# Designing a minibinder for a MoaE-like protein

The target is a MoaE-like protein from Autographiviridae.

Target sequence: MDIAQINFPINDNDGVKLKAPLLIQKELCSQFGGCTAYDGAGSWINDNGKLYAEPVKIIQTAFKNNAKNRLFLKNLVKKYGKLSRQEAVYLSINNKADIINIK

Starting binder: GRMKATATVTDEDGNSKTYDAEVDLEYGIFYFTNPSDDDKDYVNLLDGFVVDGDLSEDSSKEDDDLTYRYDADKKILVIDFKELKERLKITLLN

Backbone model:
């Protein structure tokens, strides 16, 4: 069993709570038998040198690392990124991080 | 809105099954509309699949996971999954 992690924003650009973090957890529970989620912050520095942070849900699941399950995870991130109008979403498998471009 | 479609999935051995489907054109998301319980694992894998690209003109794409080609005149999208060696063929029904 390997570990996958998805970091997904909690709020849209208008500060309204996104449904995607909960729906991702439900799909991971259905597909892989469970997940663990906790609150965090994604941080970056803009072109002006100013630090920004946004709240994220950090969602982890144990899964059998095979072709079907990797495709499921990549598609799950793409689907909820599209539905939530995100530009990119974080996915990692065994601490190998990938920023999934949505647009 | 959602456009009606049919989807044919062909496995590595050449066995095919055809499903009723829809594509949400706003988000580019594919859905099965009449899956059977016998296909549960397969349906779970591909339901909600993101069909990247502009469906108004011919297009093609390749990455590490798949190849993708769209024929806008026939409204047929073919996706070949490289590691799974399976094909998803989606025909959009005006």
């Amino acid at each position: 069993m390997d570990i996958a992690q998805i970091n997904f924003p909690i709020n849209d650009n208008d500060g309204v709570k996104l449904k995607a973090p909960l729906l991702i957890q439900k799909e991971l529970c259905s597909q892989f038998g469970g997940c663990t989620a906790y609150d965090g912050a994604g941080s970056w520095i803009n072109d002006n040198g100013k630090l920004y942070a946004e709240p994220v849900k950090i969602i982890q699941t144990a899964f059998k690392n095979n072709a079907k399950n990797r495709l499921f995870l990549k598609n799950l991130v793409k689907k909820y990124g599209k539905l939530s109008r995100q530009e990119a979403v974080y996915l990692s498998i065994n601490n190998k991080a990938d920023i999934i471009n949505i647009k | 809105g959602r456009m009606k479609a049919t989807a044919t999935v062909t496995d590595e051995d050449g066995n095919s099954k055809t499903y009723d489907a829809e594509v949400d054109l706003e988000y580019g998301i594919f859905y099965f509309t009449n899956p059977s319980d016998d296909d549960k694992d397969y349906v779970n894998l591909l339901d909600g699949f993101v069909v990247d690209g502009d469906l108004s003109e011919d297009s093609s794409k390749e990455d590490d996971d798949l190849t993708y080609r769209y024929d806008a005149d026939k409204k047929i999208l073919v996706i070949d999954f490289k590691e799974l060696k399976e094909r998803l063929k989606i025909t959009l029904l005006n």

All structures and binding effects here are computed, and only experiments could confirm them.

## The strand beside target Asn75

Step 1 changes the binder with N44L, F49E and V50Y. Asn44 grazes target Gln31 and Phe72, and Phe49 rests on target Asn75. Val50 makes a backbone hydrogen bond to that asparagine and lies against target Lys78, Lys79 and Lys82. The substitutions sharply reduce predicted affinity, and the binder can no longer be placed reliably. Tyrosine may be too bulky among the lysines, though any of the changes could be responsible.

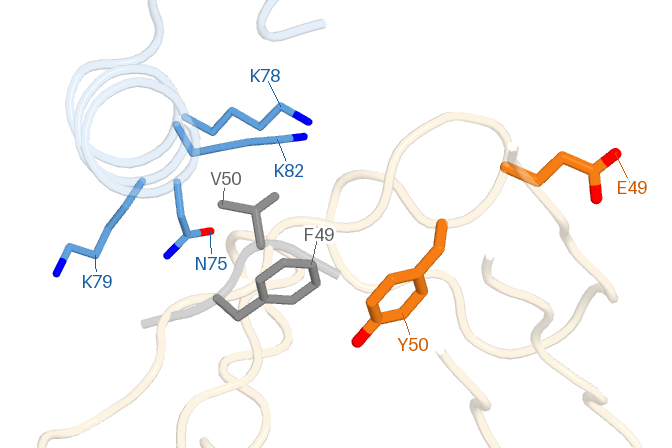
V50Y and F49E, laid onto the earlier pose near target Asn75, Lys78, Lys79 and Lys82, with old side chains gray, new ones orange and target residues blue. Dashes in these pictures mark polar contacts in a single prediction; the discussion ignores those that don't recur across predictions.

Step 2 pairs V50N, at the same valine, with F81M, where the binder's ring meets target Leu71. Relative to the starting design, this makes a much poorer predicted binder, with no dependable pose. Lysine has a long hydrocarbon stem, which probably suits valine better than a polar amide; losing the ring may also matter.

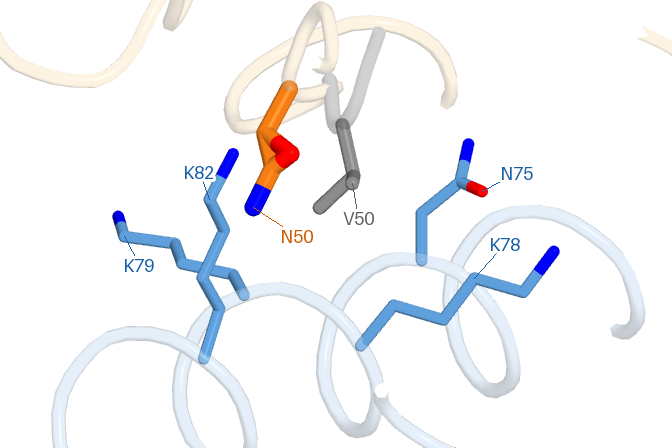
V50N beside target Asn75, Lys78, Lys79 and Lys82.

Step 3 combines E26Q, N44L and G48M. Binder Glu26 forms a salt bridge with target Arg85, Asn44 makes its light contact, and Gly48 hydrogen-bonds through its backbone to target Asn75. In this mutant, predicted binding is greatly diminished and the pose is uncertain. Glutamine gives up the charge, and methionine may crowd a close backbone approach.

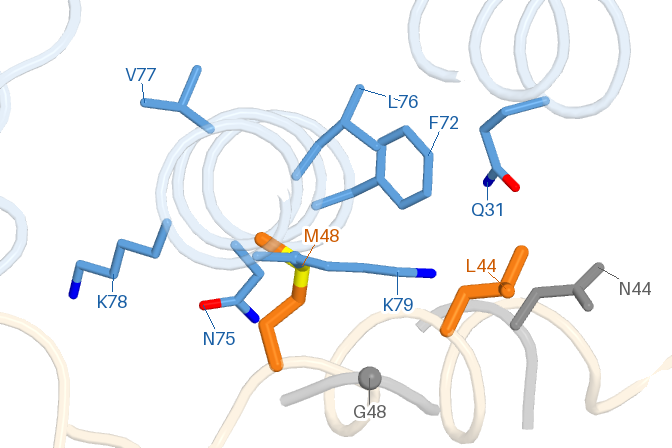
G48M and N44L, with target Gln31, Phe72 and Asn75 through Lys79.

## Around the target's lysine-rich helix

Step 4 introduces L66Y and E86L, at binder positions with no steady target contact. Swapping them in leaves a stronger predicted binder, and both are carried forward. Tyr66 hydrogen-bonds to target Lys78, while Leu86 stays out of contact. Binder Asp47 gains a backbone hydrogen bond to target Asn75, and Val50 loses touch with target Lys79. A hydroxyl reaching the lysine's amino group is a plausible benefit, but L66Y is not tested alone.

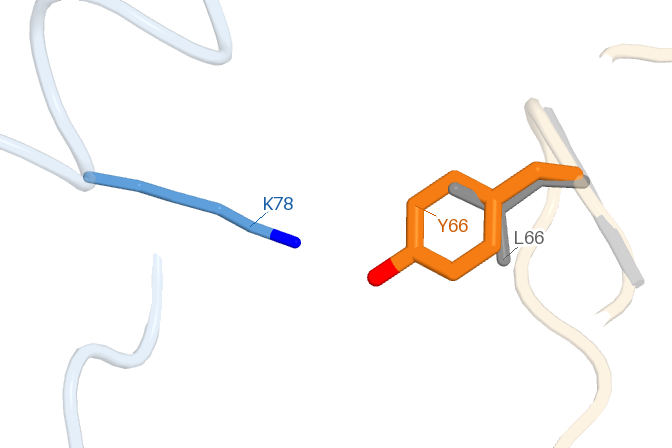
L66Y with target Lys78.

Step 5 tries N44A, F49Y and L84E. Binder Asn44 and Phe49 touch the target only lightly, while Leu84 sits against target Ala67 and Lys68. The predicted verdict is a large loss, with no trustworthy placement. Glutamate might seem a good partner for Lys68, but it may poorly replace leucine's nonpolar packing.

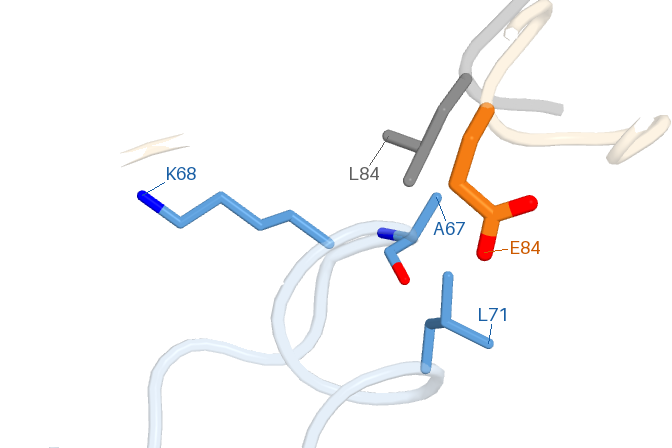
L84E near target Ala67, Lys68 and Leu71.

Step 6 makes F49M and V50A. Binder Phe49 brushes target Asn75, and Val50 leans on target Lys78 and Lys82. Relative to the best design so far, the variant is predicted to bind about the same, and it is not kept. Met49 settles against Asn75, Ala50 retains only Lys82, and binder Asp47 loses its backbone bond. Gains and losses may cancel, and a smaller nonpolar residue appears tolerable at position 50.

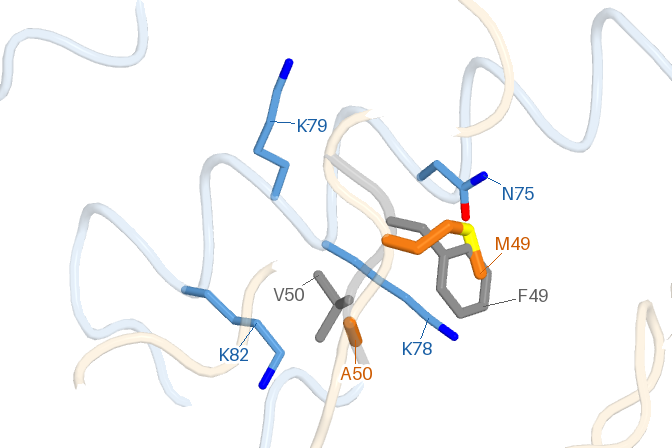
V50A and F49M beside target Asn75, Lys78, Lys79 and Lys82.

Step 7 changes two binder acids with D63M and E83L. Asp63 forms salt bridges with target Lys74 and Lys78; Glu83 pairs with target Arg70 and touches Ala67. These substitutions greatly reduce predicted affinity, leaving the pose unresolved. The likely cost is lost charge pairing with a strongly basic helix.

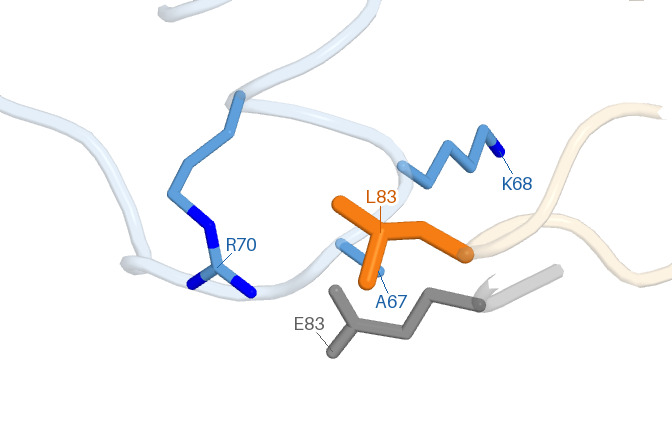
E83L, laid onto the earlier pose near target Ala67, Lys68 and Arg70.

## The contacts at target Leu83 and Leu71

Step 8 combines Y27I, I29T and D63W. Binder Tyr27 covers target Lys82, Leu83 and Arg85 and hydrogen-bonds to the arginine. Ile29 also meets Leu83, and Asp63 holds its lysine salt bridges. Relative to the best design so far, the changes make a far poorer predicted binder that cannot be positioned with confidence. Reduced nonpolar cover for Leu83 and the missing acid could each contribute.

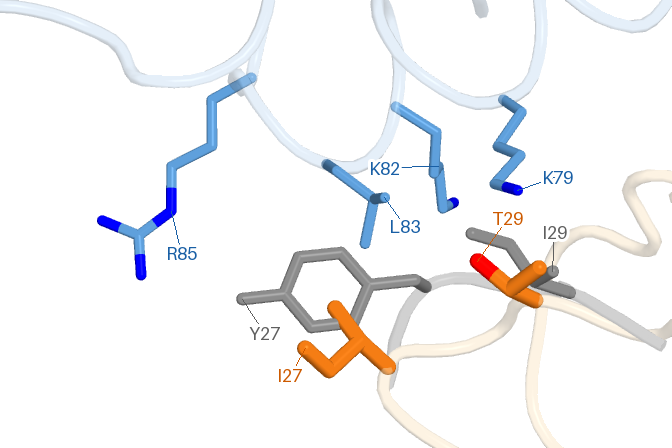
Y27I and I29T, with target Lys79, Lys82, Leu83 and Arg85.

Step 9 makes Y31F and F81L, where binder Tyr31 skims target Leu83 and Phe81 contacts target Leu71. The mutant's predicted binding is strongly diminished, with no reliable pose. Although both changes are conservative, leucine may not fill the ring's space, or the Tyr31 hydroxyl may support the binder's fold.

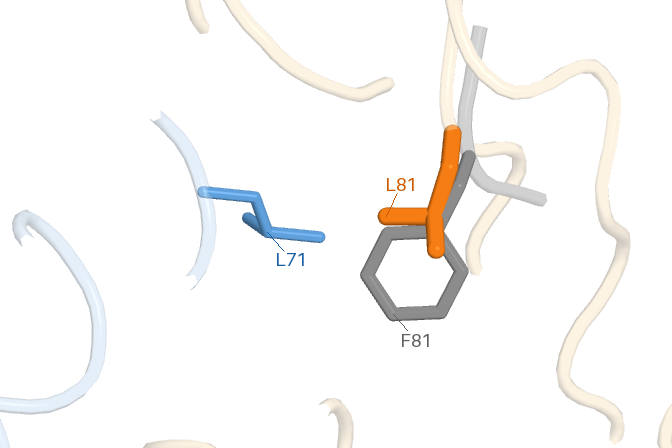
F81L next to target Leu71.

Step 10 tries F49M and F81D, replacing the binder rings at target Asn75 and Leu71, respectively. Swapping these in leaves a much weaker predicted binder, its placement uncertain. Since F49M is tolerated alongside V50A in step 6, suspicion falls on F81D, which puts a charge against a leucine.

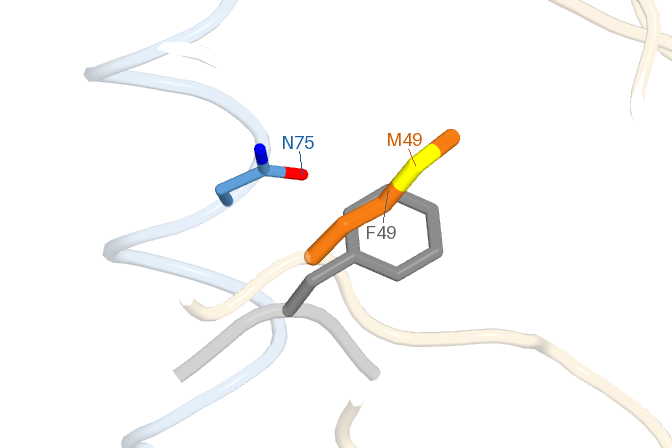
F49M beside target Asn75.

## The binder loop leading into position 50

Step 11 brings S36P, N44I and V50S. Binder Ser36 has no steady contact, Asn44 grazes target Gln31 and Phe72, and Val50 lies against target Lys78 and Lys82. The computed verdict is a heavy loss, without a credible pose. Serine is nearly as small as the tolerated alanine, so polarity may be unwelcome at position 50, although the loop changes could equally be at fault.

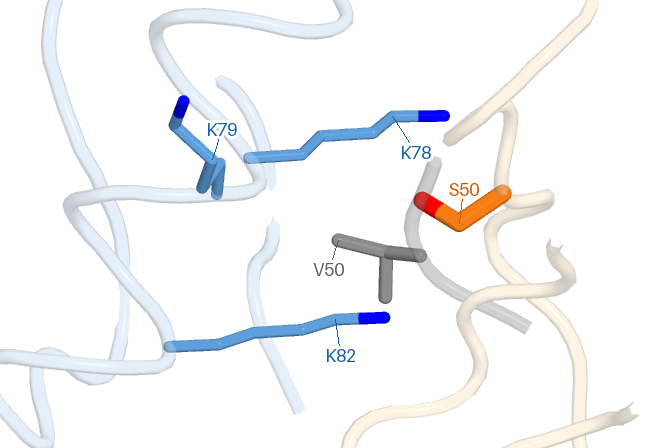
V50S among target Lys78, Lys79 and Lys82.

Step 12 introduces G28A, L46P and F49L. Binder Gly28 and Leu46 make no steady contact, and Phe49 only brushes target Asn75. Relative to the best design so far, the variant is predicted to bind better, and all three changes are kept.

Pro46 nestles against target Leu71, Phe72 and Asn75, while Ala28 makes no contact and Leu49 remains marginal. Binder Asn44 reaches target Lys68, and target Lys79 gains a backbone hydrogen bond from Asp47 and packing from Val50. Binder Leu45 gives up target Lys68 and Leu71, and Tyr27 stops lying against target Arg85. Proline may hold the loop in a useful shape, though its share of the gain is not isolated.

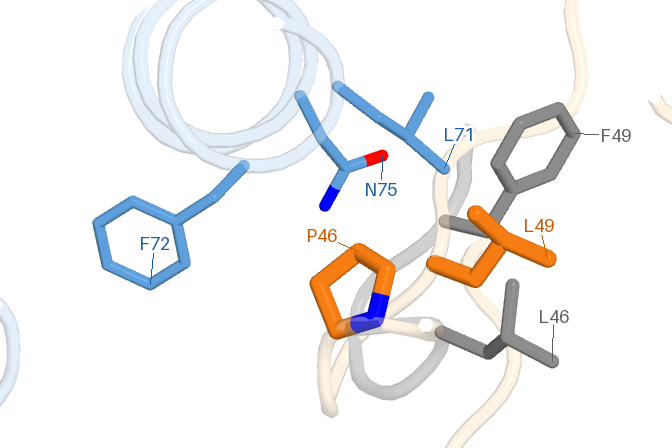
L46P and F49L with target Leu71, Phe72 and Asn75.

Step 13 makes V43I, P46L and L49Y. Binder Val43 is out of contact, Pro46 has the packing just described, and Leu49 grazes target Asn75. The substitutions markedly reduce predicted affinity. Ile43 adds no contact, Leu46 just reaches target Leu71, and Tyr49 rests on Asn75. Binder Leu45 picks up target Lys68 and Phe72, and Leu84 meets Leu71, but the Asn44 contact and Asp47's bond to Lys79 disappear. This fits the idea that proline organizes the loop.

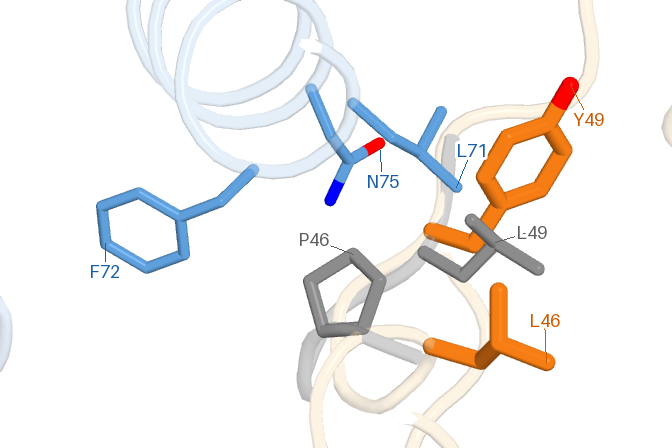
P46L and L49Y near target Leu71, Phe72 and Asn75.

Step 14 combines L49A, D63I and F81L. Binder Leu49 and Asp63 lightly touch target Asn75 and Lys78, respectively, while Phe81 meets target Leu71. Relative to the best design so far, this makes a much poorer predicted binder with no settled pose. F81L also appears in step 9, suggesting that the ring matters, though again it has company.

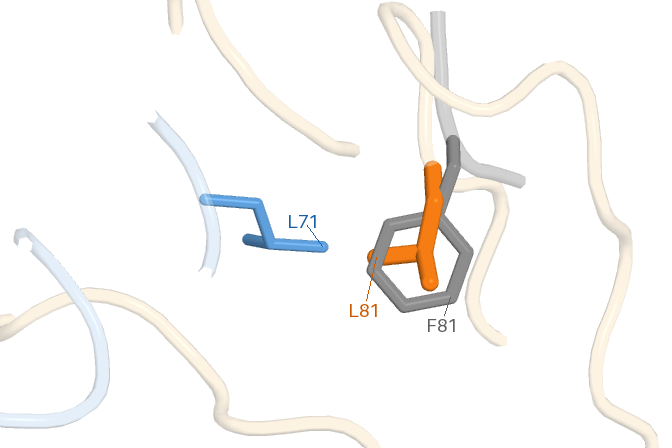
F81L, laid onto the earlier pose beside target Leu71.

## Near target Lys82 and away from the interface

Step 15 tries Y27E, G48H and L49N. Binder Tyr27 lies across target Lys82 and Leu83, Gly48 makes its backbone bond to target Asn75, and Leu49 skims that residue. Predicted binding of the mutant is severely diminished, and no pose is dependable. Glutamate probably cannot replace the ring's broad surface, and histidine may obstruct the approach that glycine allows.

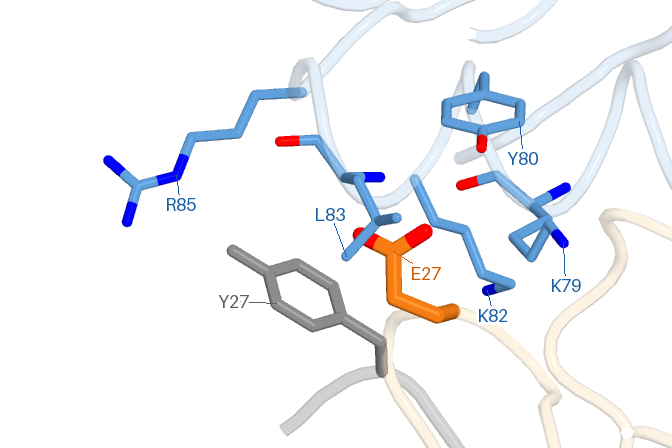
Y27E, laid onto the earlier pose near target Lys79, Tyr80, Lys82, Leu83 and Arg85.

Step 16 makes V51A, L88M and K89R, none of which replaces a steady target contact. Swapping them in leaves a stronger predicted binder, and all are carried forward.

The pose shifts. Binder Ala51 and Gly53 form backbone hydrogen bonds to target Lys82, and Asp63 lies against target Lys74 and forms a salt bridge with it. Binder Asn44 leaves target Lys68, and Pro46 leaves target Leu71 and Asn75. Met88 and Arg89 stay off the target. The smaller alanine may let its loop approach Lys82, but the distant changes could also contribute.

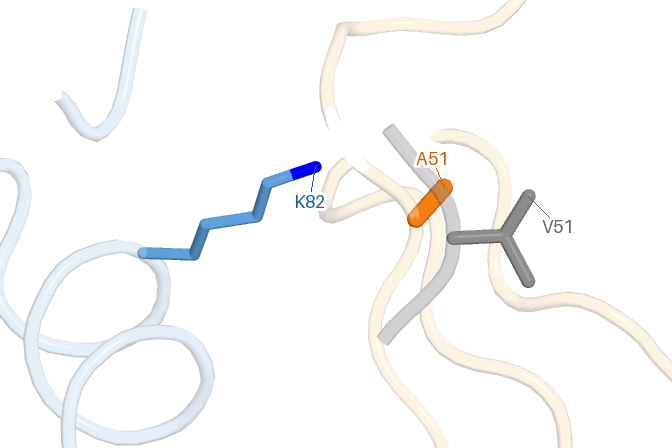
V51A with target Lys82.

Step 17 brings T8V, S36D and K75R, also at binder positions without steady contacts. The predicted verdict is a large loss. The new residues make no steady contacts either, so the interface offers no explanation.

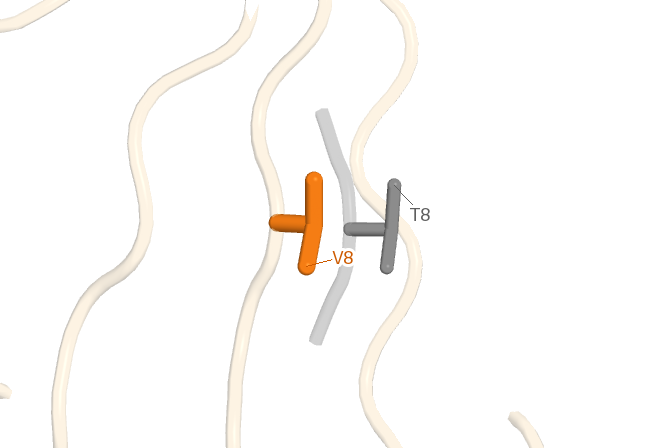
T8V, with no target residue close enough to draw.

Step 18 combines N44V, G53D and I90V. Of these binder residues, only Gly53 holds the target, through its backbone bond to Lys82. Relative to the best design so far, the variant is predicted to bind far worse.

The pose moves, and Asp53 and Val90 make no steady contact. Val44 meets target Lys78 and Lys79, binder Ile29 and Tyr42 reach Lys79, and Tyr42 hydrogen-bonds to target Glu27. However, binder Glu26 loses target Arg85, and Gly48 and Val50 lose their backbone bonds to target Asn75. The new contacts apparently cannot replace those anchors.

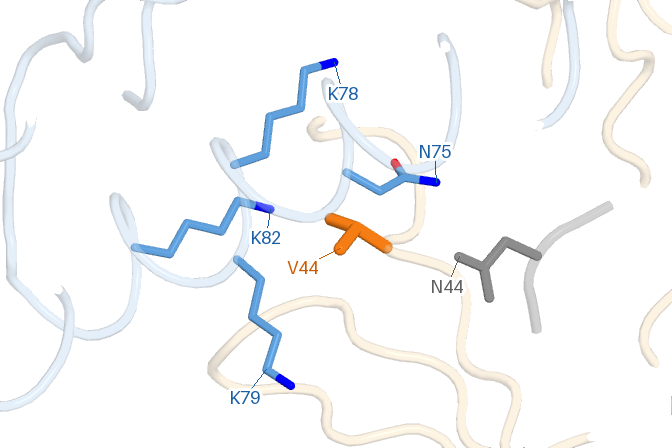
N44V near target Asn75, Lys78, Lys79 and Lys82, with the old binder laid onto the new pose.

## The patch facing target Arg70 and Lys74

Step 19 makes L49I, D65K and Y66H. Binder Leu49 brushes target Asn75, Asp65 forms salt bridges with target Arg70 and Lys74, and Tyr66 hydrogen-bonds to target Lys78. The substitutions greatly reduce predicted affinity, and the pose becomes unreliable. Reversing the charge probably turns attraction into repulsion, and the shorter histidine may miss Lys78.

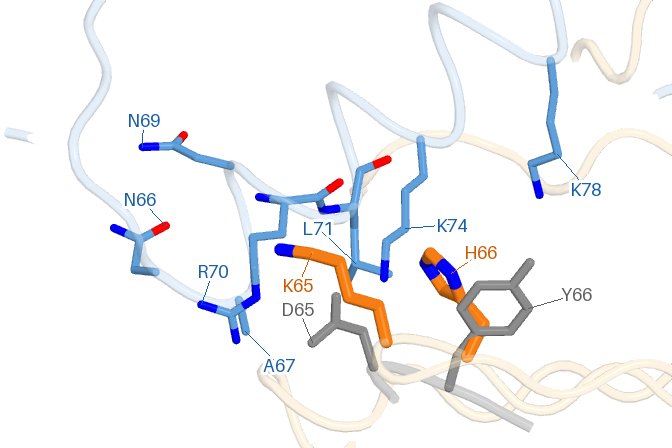
D65K and Y66H, laid onto the earlier pose near target Arg70, Leu71, Lys74 and Lys78.

## What the target wants from a binder

The best design overall comes from step 16 and carries G28A, L46P, F49L, V51A, L66Y, E86L, L88M and K89R. It is predicted to bind far better than the starting design, with a confidently modelled interface.

Final binder: GRMKATATVTDEDGNSKTYDAEVDLEYAIFYFTNPSDDDKDYVNLPDGLVADGDLSEDSSKEDDDYTYRYDADKKILVIDFKELKLRMRITLLN

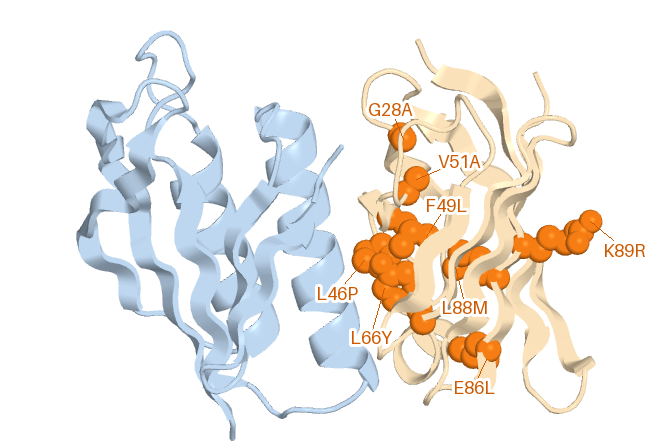
The whole final complex, with the target pale blue, the binder pale orange and side chains that differ from the start as orange spheres.

The predictions favor a binder that answers the target's basic surface with acids: Glu26 for target Arg85, Asp52 for Lys78, Asp63 for Lys74, Asp65 for Arg70 and Lys74, and Glu83 for Arg70. Binder Tyr66 adds a hydrogen bond to Lys78.

They also favor a close backbone approach, with binder Gly48 and Val50 bonding to target Asn75, and Tyr27, Ala51 and Gly53 to target Lys82. Glycine seems suited to positions 48 and 53, and a small nonpolar side chain to position 50. Proline at 46 may help shape the preceding loop, while the marginal position 49 accepts phenylalanine, leucine or methionine. Nonpolar contacts complete the interface: binder Tyr27 and Ile29 against target Leu83, Phe81 against Leu71, and Leu84 against Ala67.

The changes come in groups, so these preferences are inferences. Even so, the predictions argue against removing or reversing the acids, replacing the rings at 27 and 81, adding side chains at glycines 48 and 53, or making position 50 polar or bulky.